Substitutions in a helical minibinder against Drosophila acylphosphatase

Target, Drosophila acylphosphatase: MASVFACEFEVFGKVQGVYFRRHAEIKAKTLGLRGWCMNTASGTVRGYIEGPRVEVNLMKEWLKTTGSPSSNVQKAVFSTDHEKRDYAFKNFQILPDMHKDSHHQHHHRNQHHHQQTSHREKTKRH

Starting binder, 84 residues: SLEESFIKMARVLLALQDRYKKITGGDLKKMIKLSKRKLKIEAKYYPYMKKLSEEELKKRIKEAKSEEDVEDFLDDLEEELKKA

Modelled complex:
């Protein structure tokens, strides 16, 4: 009976704006892993992988030592691997950034101080 | 679903991380320590997040003003998830 191994991760360094998530998606799919990743407001890439133990370990090594060609991984943090009976996810996907404003059609990030201006007019689903 | 619960927890803990960055000035060692703790909580408790309100948790996160407030939030969250 095959087991599913799972691990949460967060990658610190120059990892946003360097196609890190796209490369992670390609790598995970090539390894047959499922899960997700996203950019965080703190400048890191957060995610989750699940699949066969060997492939999970290969992905962890890539996240820790390599990353995308333009990235510079400073540190990768992982949860303790945990064993599961079933997959939680159907595929691997890049999730939307949590800090994005739902009114992106009108606003882009304003340039005052690392803001991203989250325009808080009455937004009910974002 | 388990996906929704997982993503809900990830969003809450990333909001906490963003608040913590503002409190600590982004001190790398402190941010790494928080990351280790939050990922441990996620791994163990994400299935139980469906019983908690993301909105209420985020509201409380916005009120945190100190490193201790963030630690207290995590302690409280873990206790609430244990009861689920």
């Amino acid at each position: 009976m095959a087991s599913v191994f799972a691990c949460e991760f967060e990658v610190f360094g120059k990892v946003q704006g360097v196609y890190f998530r796209r490369h992670a998606e390609i790598k995970a799919k090539t390894l047959g892993l499922r899960g997700w990743c996203m950019n965080t407001a703190s400048g890191t890439v957060r995610g989750y992988i699940e699949g066969p133990r060997v492939e999970v370990n290969l992905m962890k090594e890539w996240l820790k030592t390599t990353g995308s060609p333009s990235s510079n991984v400073q540190k990768a943090v992982f949860s303790t691997d945990h064993e599961k009976r079933d997959y939680a996810f159907k595929n691997f996907q890049i999730l939307p950034d949590m800090h994005k404003d739902s009114h992106h059609q009108h606003h882009h990030r304003n340039q005052h101080h690392h803001q991203q201006t989250s325009h808080r007019e009455k937004t009910k689903r974002h | 679903s388990l996906e929704e619960s997982f993503i809900k927890m990830a969003r809450v803990l990333l909001a906490l991380q963003d608040r913590y960055k503002k409190i600590t000035g982004g001190d790398l060692k402190k941010m790494i320590k928080l990351s280790k703790r939050k990922l441990k909580i996620e791994a163990k408790y994400y299935p139980y997040m469906k019983k908690l309100s993301e909105e209420e948790l985020k509201k409380r996160i916005k009120e945190a003003k100190s490193e201790e407030d963030v630690e207290d939030f995590l302690d409280d969250l873990e206790e609430e998830l244990k009861k689920a």

The site spans the target's β-strands and neighbouring loops. Binder helix 1 lies across target Phe89, Trp36, Met38 and Met98, while helix 2 covers target Phe12 and Val77. Among these nonpolar groups the target presents charged Glu8, Glu10 and Arg46.

All structures and binding outcomes here are computed predictions, not measurements. Each mutant of the binder is made from, and compared with, the best design so far, called the baseline.

1. Leu14→Phe diminishes predicted affinity. In helix 1, leucine rests against target Met38, Thr40 and Met98. The ring keeps these partners and adds target Arg46, while binder Glu42 comes near like-charged target Glu8. The extra bulk may disturb this charged neighbourhood.

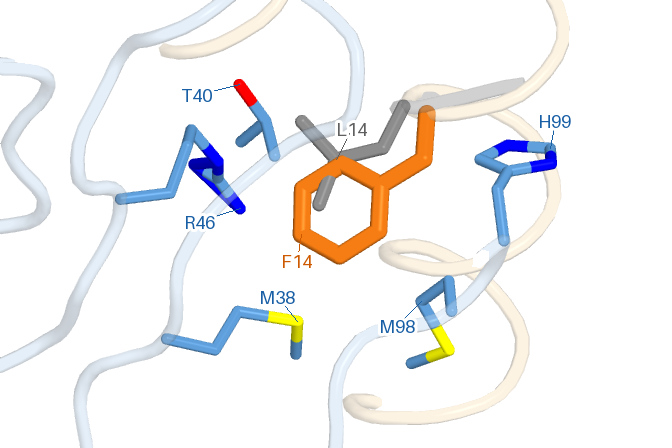
Leu14→Phe, with the old side chain gray, the new orange, and target residues, including Met38, Thr40, Arg46 and Met98, blue. Only one of the repeated predictions is pictured each time, with dashes for its possible hydrogen bonds; the text goes by what most predictions agree on, which may be fewer bonds.

2. The predicted effect of Leu39→Ala is severely detrimental. This helix 2 leucine contacts target Glu8, Phe9, Arg46, Val77, Phe78 and Ser79. A methyl group probably cannot fill that space, and the mutant cannot be placed reliably on the target.

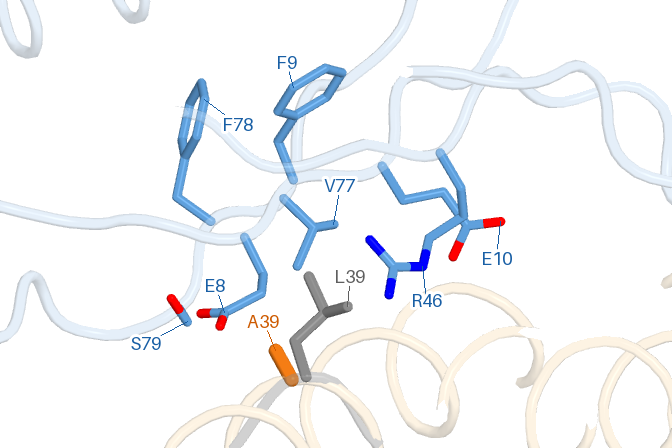
Leu39→Ala, overlaid on the baseline pose, with target Phe9, Arg46 and Val77.

3. Given Phe6→Arg + Lys38→Ala, binding is expected to fall short of the baseline. In helix 1, arginine pairs with target Glu8 but loses the ring's contact with target Trp36 and approaches positive target Lys84. In helix 2, alanine forfeits a salt bridge to target Glu10. The binder shifts, and neither substitution can be blamed alone.

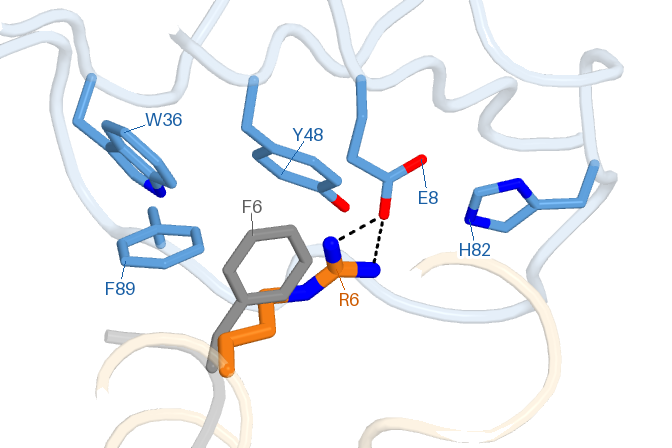
Phe6→Arg with target Glu8, Trp36, Tyr48 and Phe89.

4. Modelled binding after Leu39→Trp is much weaker. No dependable arrangement replaces leucine's fit among target Phe9, Arg46 and Val77. Since alanine also fares badly, this spot appears to select for size and shape as well as hydrophobicity.

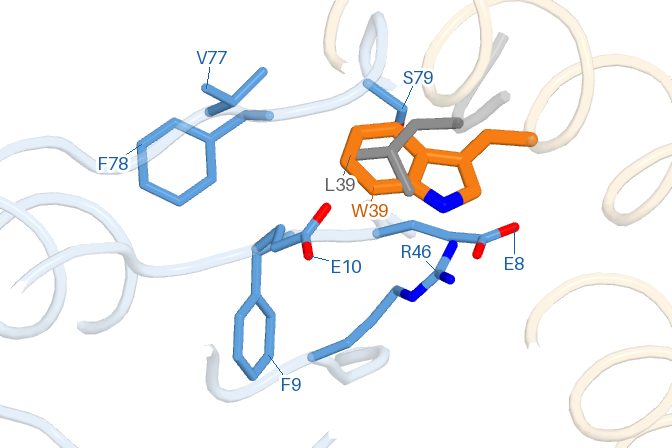
Leu39→Trp with target Phe9, Arg46 and Val77.

5. Predicted affinity after Ala10→Glu stands far below the baseline. The helix 1 alanine lies against target Trp36, whereas the mutant's placement is uncertain. Stripping water from a carboxylate beside that ring may cost more than nearby target Arg46 can repay.

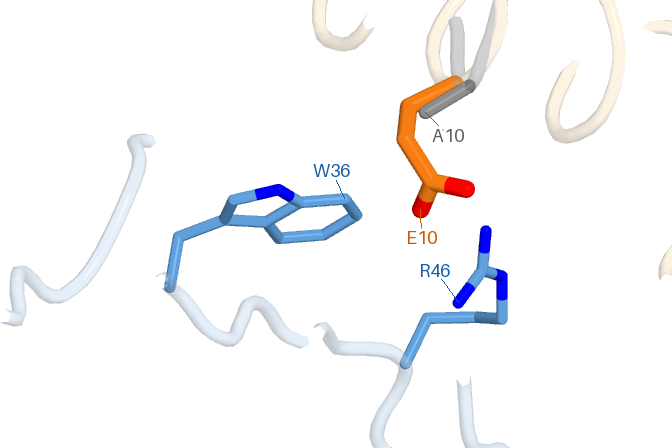
Ala10→Glu, overlaid on the baseline pose, with target Trp36 and Arg46.

6. The Leu14→Met + Glu42→Met mutant is predicted to bind far less tightly. A more flexible chain replaces the leucine on target Met38, and helix 2 loses the carboxylate that pairs with target Arg46. No convincing complex emerges, and either change could contribute.

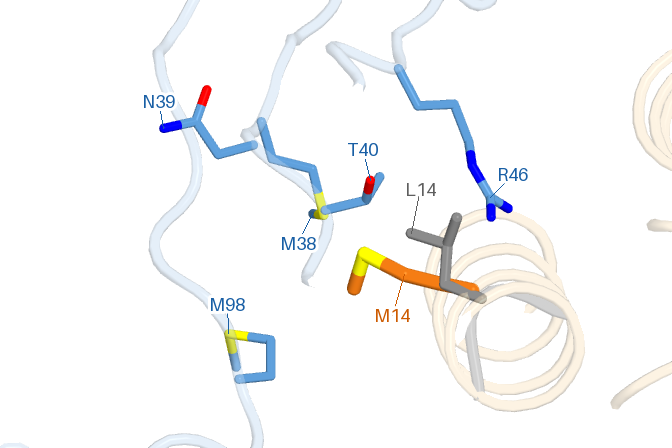
Leu14→Met with target Met38, Thr40 and Met98.

7. Gln17→Arg + Glu42→Ser greatly diminishes predicted affinity. The helix 1 glutamine hydrogen-bonds to target Glu10 and Ser42, and the glutamate pairs with target Arg46. Replacing both leaves the binding geometry unresolved, plausibly because each helix loses a polar anchor.

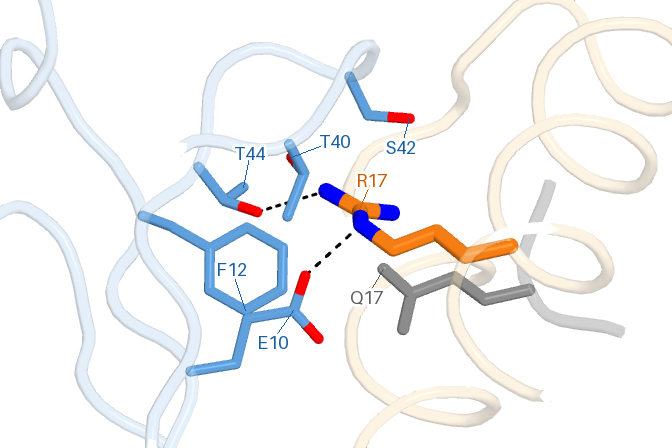
Gln17→Arg with target Glu10, Phe12 and Ser42.

8. The computed effect of Glu3→Arg on affinity is beneficial. Both side chains, early in helix 1, lean on target Phe89, and the only addition is a seemingly unfavourable approach of binder Glu42 to target Glu8. The contacts do not explain the gain. This mutant becomes the baseline.

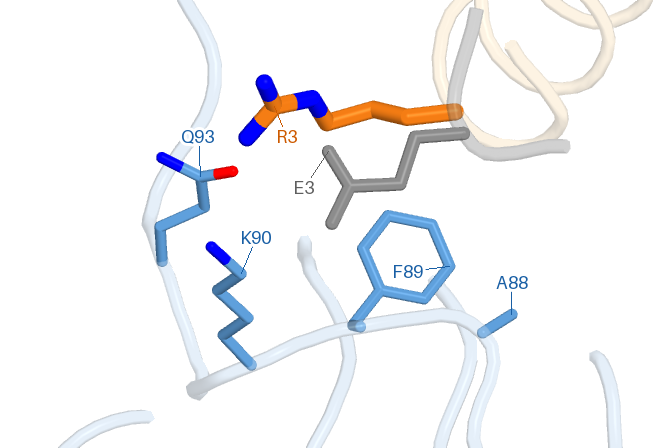
Glu3→Arg with target Ala88, Phe89 and Lys90.

9. Given Ala10→Phe, the mutant is expected to trail the baseline in binding. Alanine only grazes target Trp36, Arg46 and Met98; phenylalanine engages these and target Met38. Binder Phe6, however, loses contact with target Tyr48, suggesting that the added ring wedges helix 1 out of position.

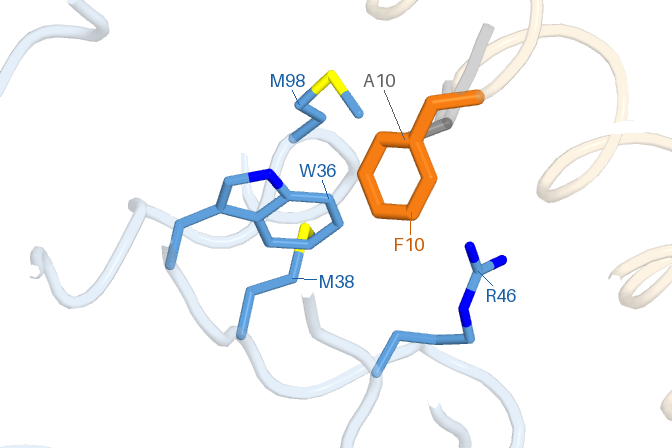
Ala10→Phe with target Trp36, Met38, Arg46 and Met98.

10. Predicted binding after Lys38→Pro is much weaker. Proline cannot reproduce the salt bridge to target Glu10 and, lacking a backbone amide hydrogen, probably distorts helix 2 as well. The mutant has no well-defined position on the target.

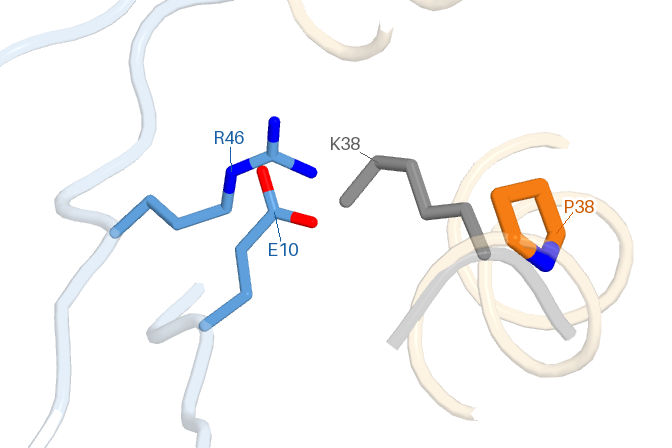
Lys38→Pro, overlaid on the baseline pose, with target Glu10 and Arg46.

11. Computed affinity after Lys36→Trp stands far below the baseline. This helix 2 position keeps its contact with target Val77 and sheds a like-charge encounter with target Lys75. Neither observation accounts for so large a loss.

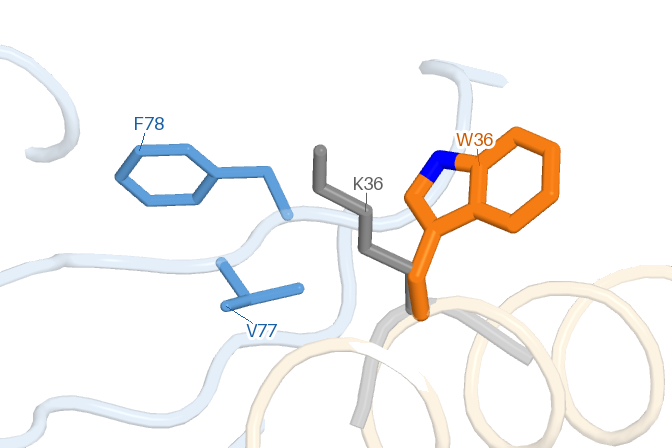
Lys36→Trp with target Val77 and Phe78.

12. The Ala10→Lys complex is predicted to be far less tight. A long cation replaces the methyl group near target Trp36 and Arg46, and no trustworthy docking results. With glutamate and phenylalanine also unfavourable, limited room is the simplest shared explanation.

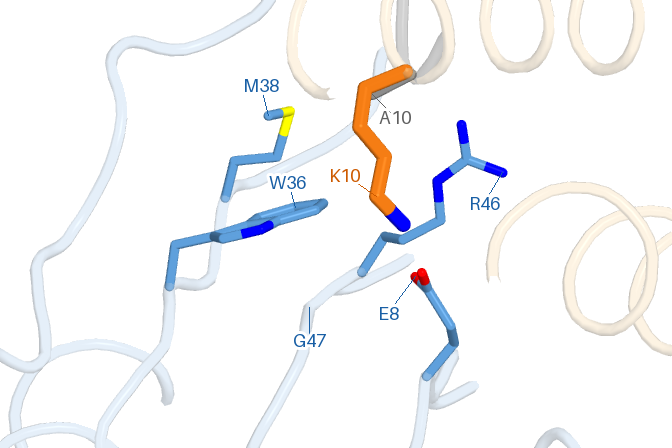
Ala10→Lys, overlaid on the baseline pose, with target Trp36, Met38 and Arg46.

13. Ser35→Asn sharply diminishes modelled affinity. The helix 2 serine hydrogen-bonds to target Glu10 while tucked against target Phe12 and Val77. The mutant's contacts are indeterminate, but the larger amide may be unable to make that bond in the same space.

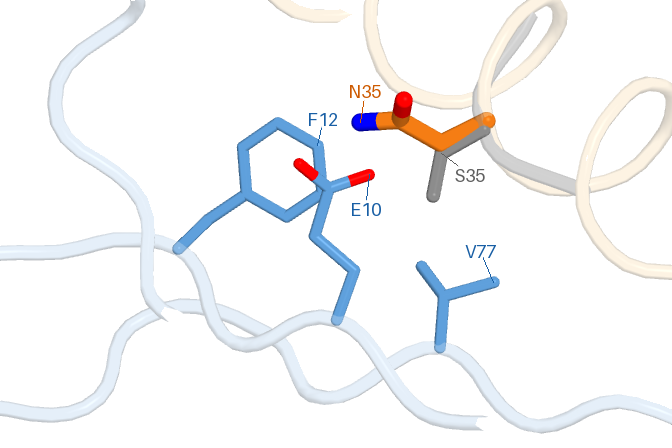
Ser35→Asn, overlaid on the baseline pose, with target Glu10, Phe12 and Val77.

14. The expected effect of Arg11→Lys + Asp18→Asn on affinity is detrimental. In helix 1, position 11 still meets target Met98, and position 18 still brushes target Ala41 and Ser42. These unchanged contacts reveal neither the cause nor the substitution responsible.

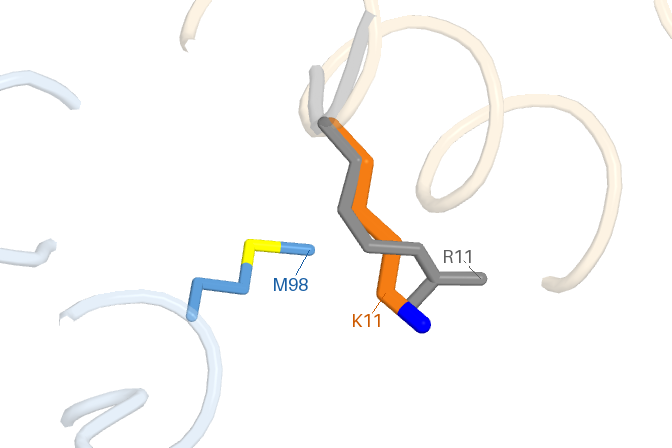
Arg11→Lys with target Met98, the baseline binder overlaid on the mutant's pose.

15. Given Phe6→Ala, the mutant is expected to far surpass the baseline in binding. Alanine gives up the ring's contacts with target Glu8, Trp36, Tyr48 and Phe89 and makes no persistent ones itself. Binder Glu42 also ceases to crowd target Glu8, so removing the ring may allow a better seating with less repulsion. The substitution is carried forward.

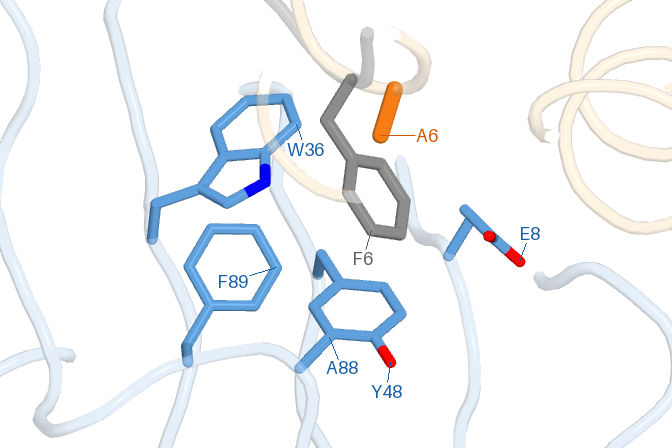
Phe6→Ala with target Glu8, Trp36, Tyr48 and Phe89.

16. Predicted binding after Arg3→Ser + Lys83→Ser is stronger. Position 3 keeps its contact with target Phe89, while position 83, in helix 4, has no lasting target contact before or after. The source of the gain is unclear, and both substitutions enter the baseline.

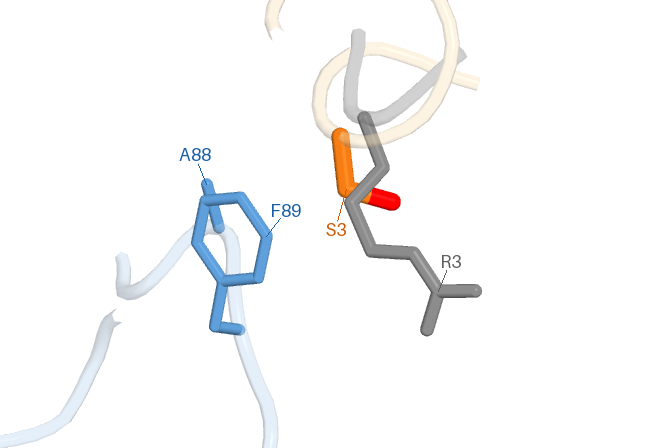
Arg3→Ser with target Ala88 and Phe89.

17. Modelled affinity after Leu14→Lys stands far below the baseline. Leucine now sits among target Met38, Thr40, Arg46 and Met98. Lysine would bring positive charge to a largely nonpolar patch beside an arginine, which may explain why no credible bound arrangement appears.

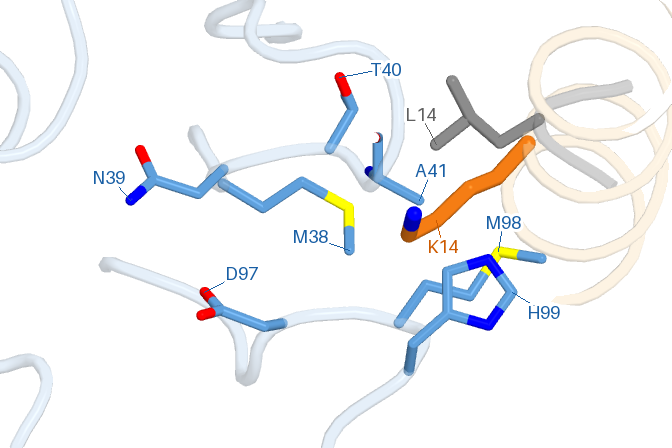
Leu14→Lys, overlaid on the baseline pose, with target Met38, Thr40 and Met98.

18. The Glu42→Met mutant is predicted to bind much less tightly. Methionine cannot form the salt bridge to target Arg46, and the binder's placement becomes unreliable. The isolated substitution suggests that losing this ion pair also hurts mutants 6 and 7.

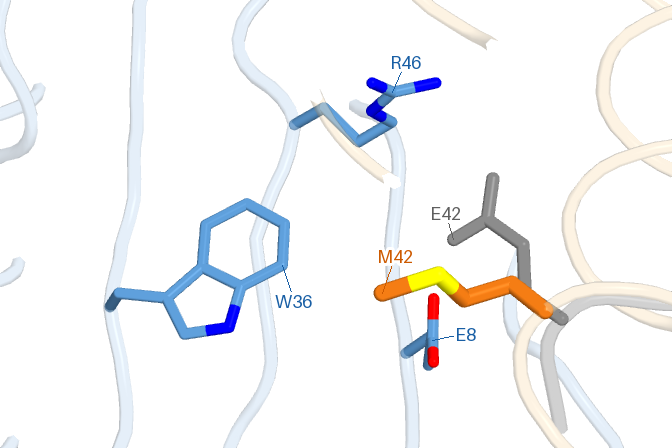
Glu42→Met with target Glu8, Trp36 and Arg46.

19. Lys38→Arg roughly retains predicted affinity. Either cation pairs with target Glu10 while lying near target Arg46, so charge appears to matter more than exact shape. Binder Gln17 loses its hydrogen bond to target Ser42, and the baseline keeps lysine.

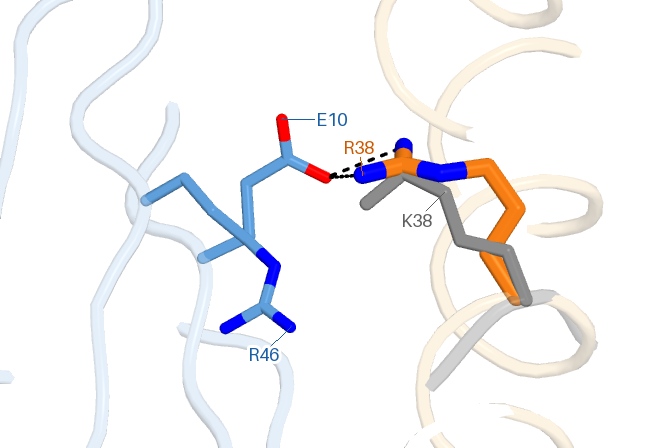
Lys38→Arg with target Glu10 and Arg46.

The best design is mutant 16, which differs from the start by Glu3→Ser + Phe6→Ala + Lys83→Ser and is predicted to bind far better.

Final binder: SLSESAIKMARVLLALQDRYKKITGGDLKKMIKLSKRKLKIEAKYYPYMKKLSEEELKKRIKEAKSEEDVEDFLDDLEEELKSA

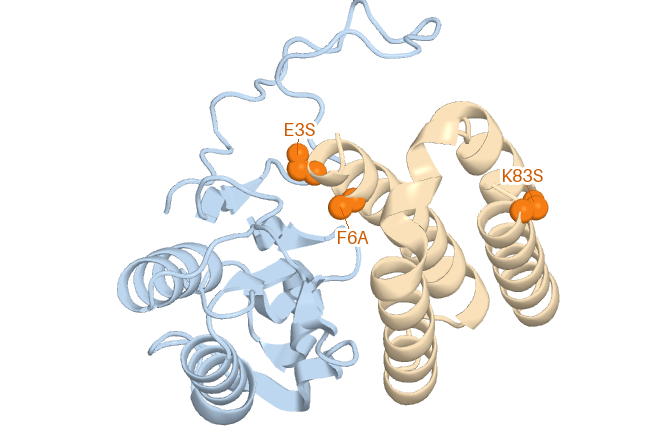
The final complex, with the target pale blue, the binder pale orange, and side chains differing from the start as orange spheres.

For this target, the predictions favor medium-sized aliphatic anchors: binder Leu14 against target Met38 and Met98, and binder Leu39 against target Phe9 and Val77. They also favor a matched polar network, with binder Glu42 facing target Arg46, and target Glu10 met by the binder's small Ser35 and a lysine or arginine at position 38. Binder Gln17 joins that network, though it is never varied alone.

Along helix 1, the predictions prefer alanine at positions 6 and 10, even though aromatic rings there touch more of the target. They disfavor bulk or charge at position 10, phenylalanine or lysine at 14, a much smaller or larger residue at 39, tryptophan at 36, proline at 38, and loss of the acid at 42.